Side-chain changes in a minibinder against an ArsR family regulator

The target was an ArsR family transcriptional regulator from Negativicutes, and the sequence used may represent a single domain of it. Its site had two parts: a helical face that mixed hydrophobic and charged side chains, and a pair of strands joined by a short loop.

Target sequence: MTTLEGHASREIRGRIMKILKLNYPQQTGDKLIAEILLDAQYSTSPAAVETHLIYLREKGYITLEEAECLGVSRKLAKLLPKGIDLIEGNIPQDVGVDLDG

The starting design was a minibinder of 91 residues: SPRWERNAREFLELMRLSRKQEISIEEFKERGLGLIKNLSEKEFKLATFYVMERSGLYFTVEKQEGSLPEIKQRMVEIAAQWVELRIAYLQ

Computed backbone of the complex, before any changes:
Amino acid sequence: MTTLEGHASREIRGRIMKILKLNYPQQTGDKLIAEILLDAQYSTSPAAVETHLIYLREKGYITLEEAECLGVSRKLAKLLPKGIDLIEGNIPQDVGVDLDG
Amino acid sequence: SPRWERNAREFLELMRLSRKQEISIEEFKERGLGLIKNLSEKEFKLATFYVMERSGLYFTVEKQEGSLPEIKQRMVEIAAQWVELRIAYLQ
Repeated sequence: MTTLEGHASREIRGRIMKILKLNYPQQTGDKLIAEILLDAQYSTSPAAVETHLIYLREKGYITLEEAECLGVSRKLAKLLPKGIDLIEGNIPQDVGVDLDG
Repeated sequence: SPRWERNAREFLELMRLSRKQEISIEEFKERGLGLIKNLSEKEFKLATFYVMERSGLYFTVEKQEGSLPEIKQRMVEIAAQWVELRIAYLQ
């Protein structure tokens, strides 16, 4: 499962980057990202999306802000300049983020 | 079940229909506002939390400024923007 999960994970992370570009400069919540990916028939979950967002933050491509209101919590994501540069091809491609899918 | 809860469930259905383009964004806004315009402030907060727990909508009523009718209109407009983002991604 590692190779298939590796490919799917890289593709999902690329799709997340594209979603964040569409909504830039507004923040996009993790649950909305999951709903968009499920609408596009990707096999994923809110928990998996959160893991991918943490990966992208650790790579320096996005900010990730915790938000909470009366028991409803979200992780709000937004592209950083390095993430924009990755999408636009201004820095070397990242094998962990498949933007071609 | 309480009116606010039934209206919240219907609001979620409108979001789903609009996302599938079975109703227009304009129809979504009109019918969505109709479901919440007569709710008390307490009922509106409960309905909004119900929707947030079951969708990608994020709207913090307590942080909004303005009259209650203005806040209700703003909630519907934010929900419509989130629906439009989902549509734009699929194109």

All structures and binding changes described here came from computational prediction, and none was measured.

In the starting model, the binder's fourth helix lay against the helical face. Binder Trp82, Leu85, Arg86, Tyr89 and Leu90 covered a patch that included target Ile19, Leu22, Leu32, Ile36 and Ala40. Binder Arg86 formed salt bridges with target Glu35 and Asp39, and binder Arg19, from the first helix, also paired with Asp39. The binder's third helix and the following loop met the strand region, from target Ala67 to Arg74, and made backbone hydrogen bonds to target Lys31, Glu35 and Arg74. Each mutant was made from the running best, initially this design, and compared with it.

1. For predicted binding to the target, changing binder Thr60 to Asp was highly beneficial. This residue sat in the loop after the third helix and rested against target Cys69 both before and after the change. The difference appeared nearby, where binder Lys45, Thr48 and Met52 all gained contact with target Leu70. Aspartate is short and often stabilizes turns, so it may have favored a loop shape that brought the third helix closer to that leucine. The mutant became the running best.

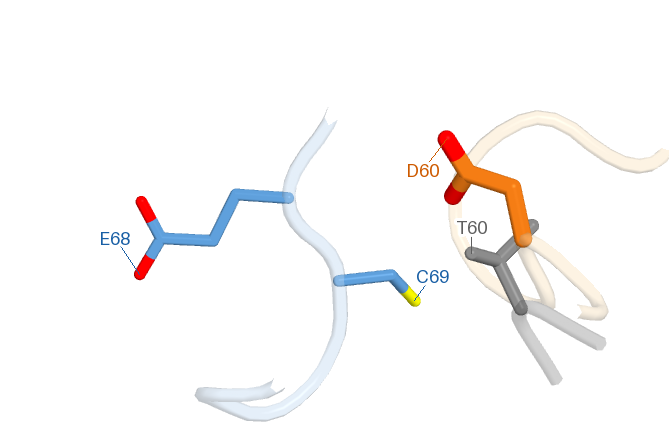
Binder Thr60 to Asp beside target Glu68 and Cys69, with the old side chain in gray, the new one in orange and target residues in blue. Throughout, dashed lines are the polar contacts of just the one model drawn; the text counts only contacts that most of the models share.

2. On this prediction, changing binder Tyr58 to Trp made binding no different. The tyrosine, in the same loop, lay across target Ala67, Cys69, Arg74 and Leu76 and hydrogen-bonded to the backbone of Glu68. Tryptophan kept that packing and extended it to target Glu68 and Val72, but lost the hydrogen bond. The broader ring may have repaid what the missing hydroxyl cost. Tyr58 was retained.

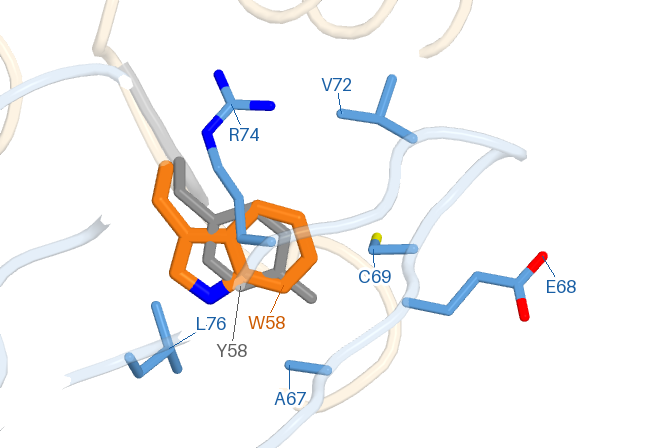
Binder Tyr58 to Trp, with target Ala67, Glu68, Cys69, Val72, Arg74 and Leu76.

3. Taken on its own, changing binder Met52 to Tyr appeared to disfavor predicted binding strongly. From the third helix, the methionine had touched target Leu70 and Val72 while its backbone hydrogen-bonded to Arg74. The mutant could not be placed reliably on the target, so its contacts could not be read. One plausible explanation was that a bulky, rigid ring did not fit where a flexible, unbranched chain had. The change was dropped.

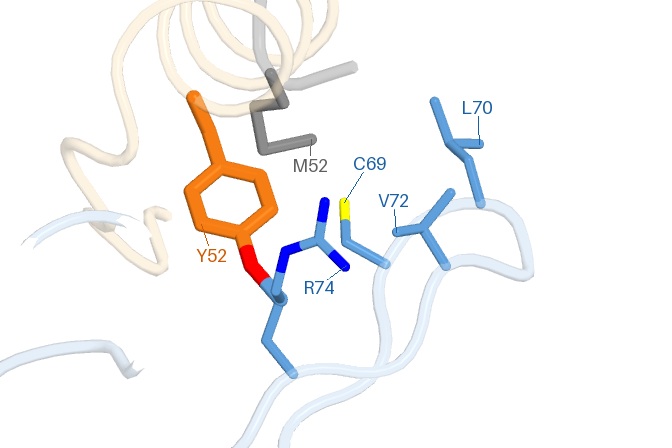
Binder Met52 to Tyr, with target Cys69, Leu70, Val72 and Arg74.

4. Incorporating the change of binder Glu53 to Pro was predicted to reduce affinity sharply. The backbone hydrogen bond to target Lys31 survived, and proline added a contact with target Val72, but binder Lys45 lost touch with target Leu70. Proline lacks the amide hydrogen that helical hydrogen bonding requires, and its ring restricts the backbone. It probably distorted the third helix at a cost that the extra contact could not offset. Glu53 stayed.

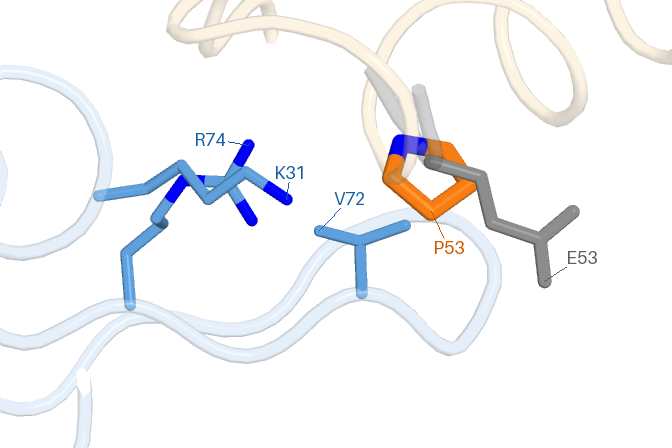
Binder Glu53 to Pro, with target Lys31, Val72 and Arg74.

5. With binder Asp60 changed to Trp, modelled binding to the target appeared greatly diminished. Tryptophan still met target Cys69, as threonine and aspartate had, but binder Lys45, Thr48 and Met52 all came away from target Leu70. These were the very contacts that had arrived with aspartate. The reversal suggested that position 60 mattered mainly through its influence on the seating of the neighboring helix. The running best kept Asp60.

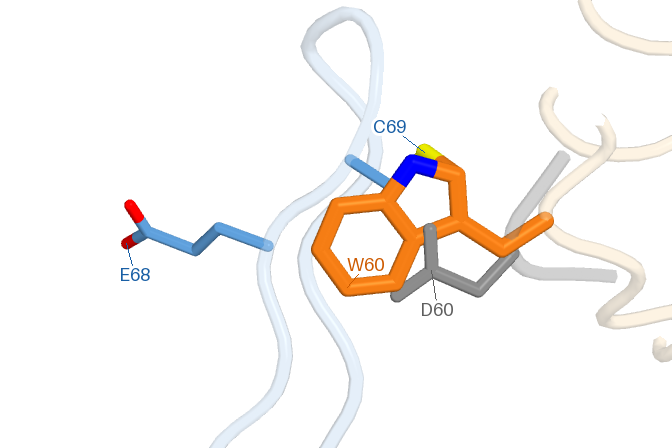
Binder Asp60 to Trp, with target Glu68 and Cys69.

6. The binder was modified by changing Phe49 to Lys, and its predicted affinity for the target rose. The phenylalanine, on the third helix, had leaned on target Leu70 and Val72. Lysine gave up Val72, stayed against Leu70 and added a hydrogen bond to that leucine's backbone. A hydrocarbon stem ending in an amino group seemed well suited to a target loop that offered both a hydrophobic side chain and a backbone carbonyl. This mutant, carrying Lys49 and Asp60, became the running best.

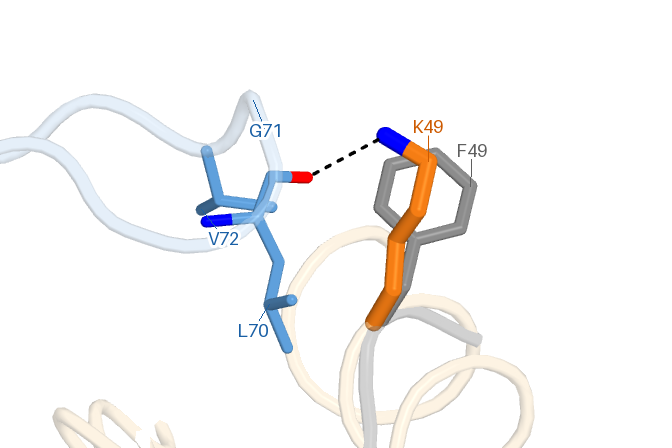
Binder Phe49 to Lys, with target Leu70, Gly71 and Val72.

7. For computed binding to the target, changing binder Arg86 to Val was inconsequential. Arginine had reached from the fourth helix across target Leu32, Glu35 and Ile36, forming salt bridges with Glu35 and Asp39. Valine touched only Ile36, and binder Arg19 also stopped packing against target Asp39. The contacts did not explain why so much could be lost without penalty, although exposed salt bridges often add little because water competes for the charges. Arg86 remained.

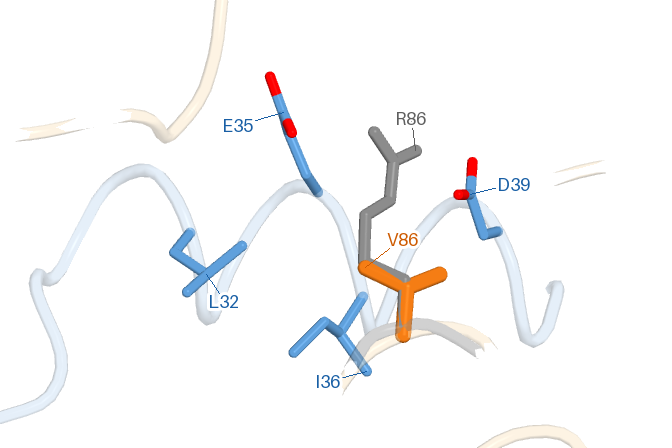
Binder Arg86 to Val, with target Leu32, Glu35, Ile36 and Asp39.

8. On this prediction, changing binder Leu90 to Ile left binding about as strong as before. Near the end of the fourth helix, leucine had rested on target Asp39 and Ala40, whereas isoleucine, which branches closer to the backbone, only grazed Asp39. Close packing at this end of the helix therefore seemed to contribute little. The change was not carried forward.

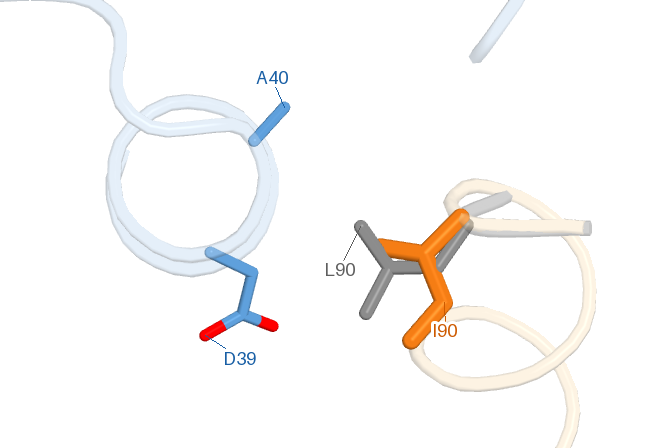
Binder Leu90 to Ile, with target Asp39 and Ala40.

9. Taken on its own, changing binder Thr48 to Leu appeared binding-neutral in the model. Both side chains reached target Leu70 from the third helix. A leucine is a natural partner for another leucine, but threonine may already have supplied as much nonpolar surface as this contact could use. Thr48 was kept.

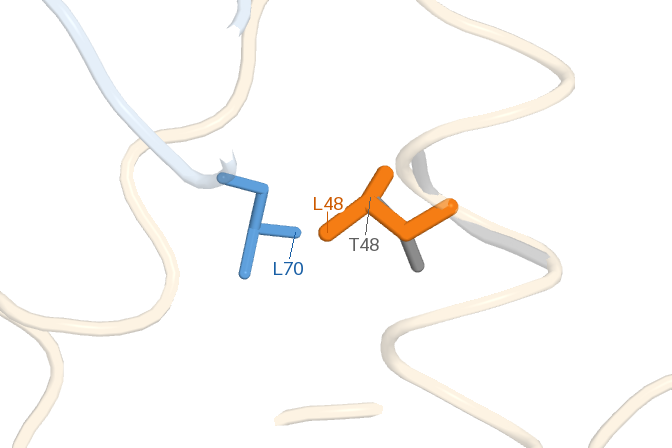
Binder Thr48 to Leu, with target Leu70.

10. Incorporating the change of binder Trp82 to Val was predicted to boost affinity. On the fourth helix, the large indole and the much smaller valine each packed against target Leu32, so the contacts alone did not account for the gain. A compact hydrophobic group may have covered that leucine while letting the helices settle together more comfortably. Val82 joined Lys49 and Asp60 in the running best.

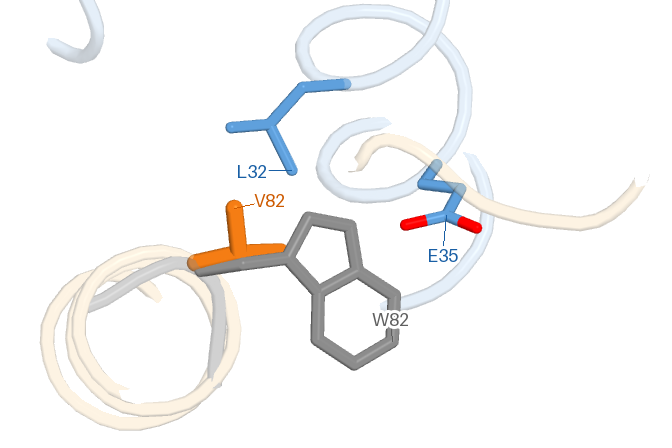
Binder Trp82 to Val, with target Leu32 and Glu35.

11. With binder Tyr58 changed to Ile, predicted binding appeared unaffected. In the running best, this loop tyrosine covered target Ala67, Cys69, Arg74 and Leu76 and hydrogen-bonded to the backbones of Glu68 and Cys69. Isoleucine kept only the Arg74 contact, and the backbone hydrogen bonds from binder Glu53 to target Lys31 and from binder Leu57 to target Arg74 disappeared. Meanwhile, binder Met52 gained contact with target Cys69, and binder Glu62 with target Leu70, a rearrangement that may have offset the losses. Tyr58 stayed.

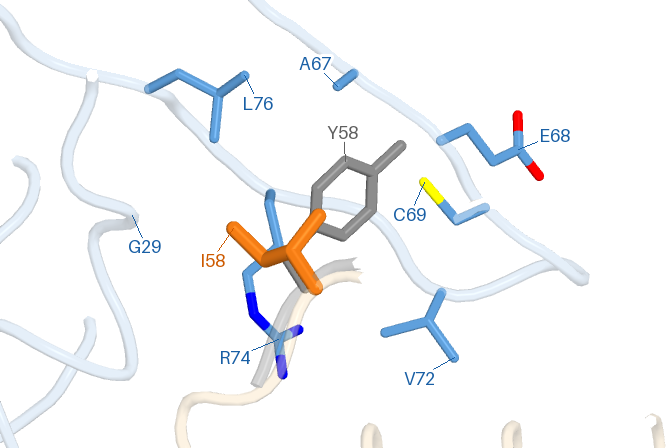
Binder Tyr58 to Ile, with target residues including Ala67, Glu68, Cys69, Arg74 and Leu76.

12. The binder was modified by changing Lys45 to Arg, and its computed affinity held steady. Either residue lay against target Leu70 from the third helix. Both carry a positive charge on a long hydrocarbon stem, and the leucine probably gained nothing from a different charged tip. The running best kept Lys45.

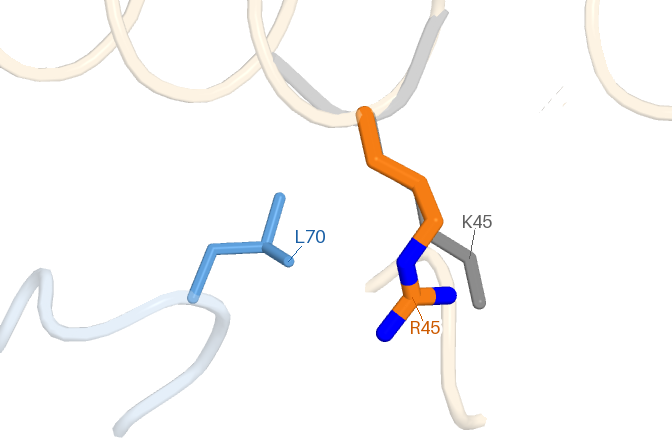
Binder Lys45 to Arg, with target Leu70.

13. For predicted binding, changing binder Met52 to Glu was of little consequence. Glutamate preserved the packing against target Val72 and the backbone hydrogen bond to Arg74, although both it and binder Thr48 lost contact with target Leu70. Set beside the tyrosine mutant, this suggested that shape mattered more than hydrophobicity at this third-helix position, since methionine and glutamate are both flexible and slim near the backbone. Met52 was retained.

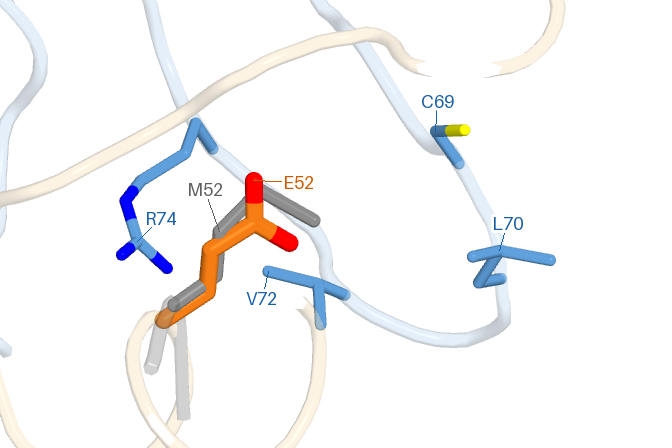
Binder Met52 to Glu, with target Cys69, Leu70, Val72 and Arg74.

14. On this prediction, changing binder Phe59 to Met made binding neither stronger nor weaker. Although it lay in the loop between binder Tyr58 and Asp60, this residue only brushed target Cys69 in either form. Exchanging one hydrophobic side chain for another presumably altered little that the target encountered. Phe59 remained.

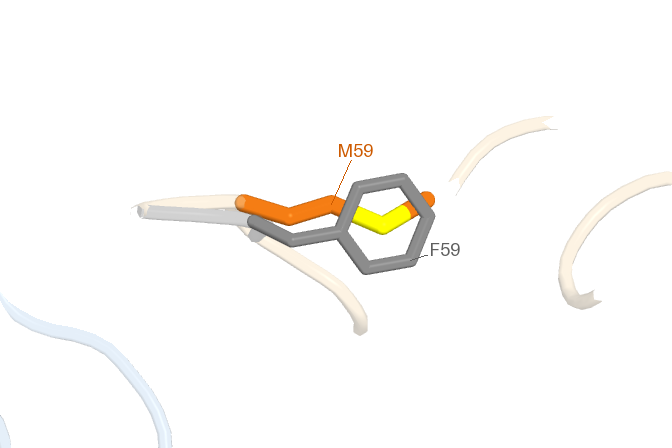
Binder Phe59 to Met, with no target residue near enough to be drawn.

15. Taken on its own, changing binder Lys63 to Asp appeared neutral for modelled binding. Neither residue made a lasting contact with the target from this point farther along the loop. That separation probably explained why even a reversal of charge was tolerated. The change was set aside.

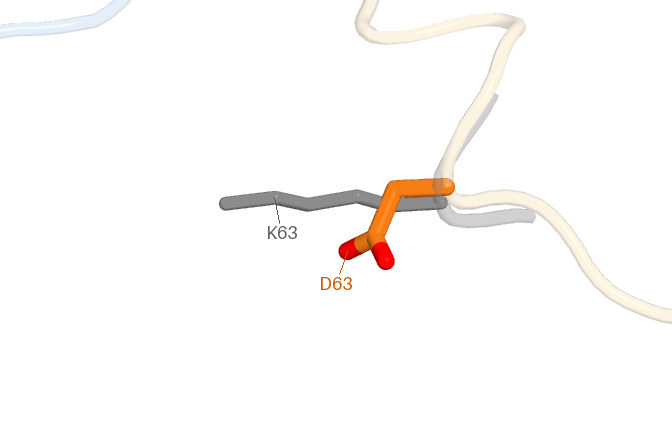
Binder Lys63 to Asp, with no target residue within drawing range.

16. Incorporating the change of binder Thr48 to Leu, now in a design carrying Val82, was predicted not to alter affinity. As in mutant 9, leucine simply took over threonine's contact with target Leu70. The intervening change on the fourth helix had apparently created no need for a larger side chain here on the third. Thr48 was again kept.

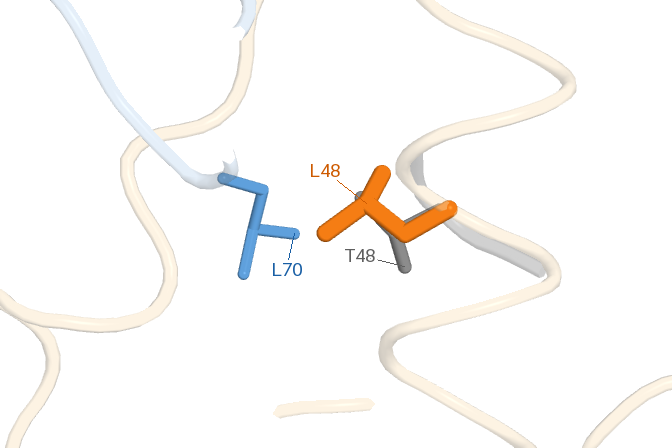
Binder Thr48 to Leu, shown beside target Leu70.

17. With binder Leu57 changed to Met, computed binding to the target appeared unaffected. This loop residue engaged target Arg74 through a backbone hydrogen bond, which methionine preserved. Because the interaction used the main chain, a side chain of similar size and character probably had little means of affecting it. The running best kept Leu57.

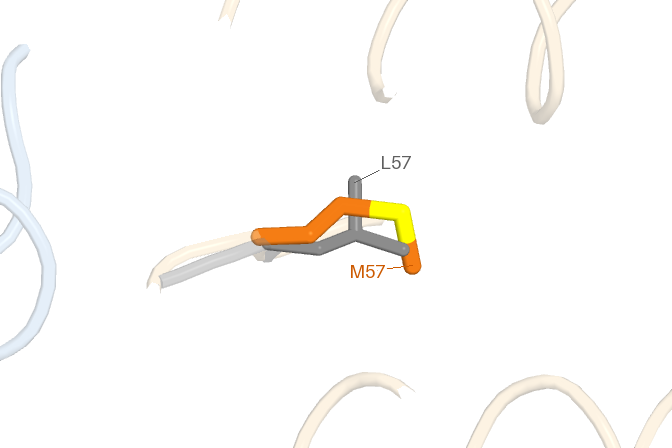
Binder Leu57 to Met, with no target residue close enough to be shown.

The best design overall was mutant 10, which combined Phe49 to Lys, Thr60 to Asp and Trp82 to Val. Its predicted binding ranked far above that of the starting design, and its interface was modelled with confidence.

Final sequence: SPRWERNAREFLELMRLSRKQEISIEEFKERGLGLIKNLSEKEFKLATKYVMERSGLYFDVEKQEGSLPEIKQRMVEIAAQVVELRIAYLQ

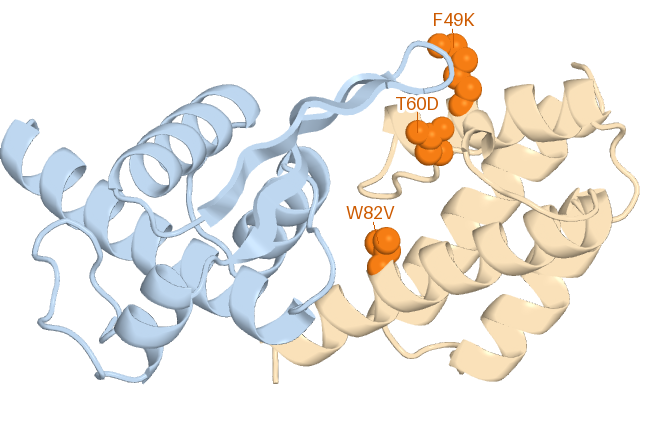
The whole final complex, with the target in pale blue, the binder in pale orange and the side chains that differ from the start as orange spheres.

At the target's strands and their connecting loop, the predictions favored a third helix seated against target Leu70, which binder Lys45, Thr48, Lys49 and Met52 surrounded with help from Val61 in the binder's loop. They preferred aspartate to threonine or tryptophan at binder position 60, apparently for its effect on that seating. At position 49 they preferred lysine, able both to pack and to hydrogen-bond, to phenylalanine. Position 52 accepted a flexible methionine or glutamate, and position 58 accepted tyrosine, tryptophan or isoleucine. Backbone hydrogen bonds from binder Met52, Glu53, Ser55, Gly56 and Leu57 tied this stretch to target Lys31, Glu35 and Arg74.

On the target's helical face, the predictions favored a compact valine over tryptophan at binder position 82, opposite target Leu32. Binder Leu85 and Tyr89 covered much of the hydrophobic patch, and Tyr89 hydrogen-bonded to target Arg15, but neither was varied, so their importance could only be inferred from the structure. The salt bridges of binder Arg86 and the close packing of Leu90 could each be given up with little predicted effect. The choices to avoid, according to the predictions, were a bulky aromatic ring at binder position 52 or 60 and a proline at position 53 in the third helix.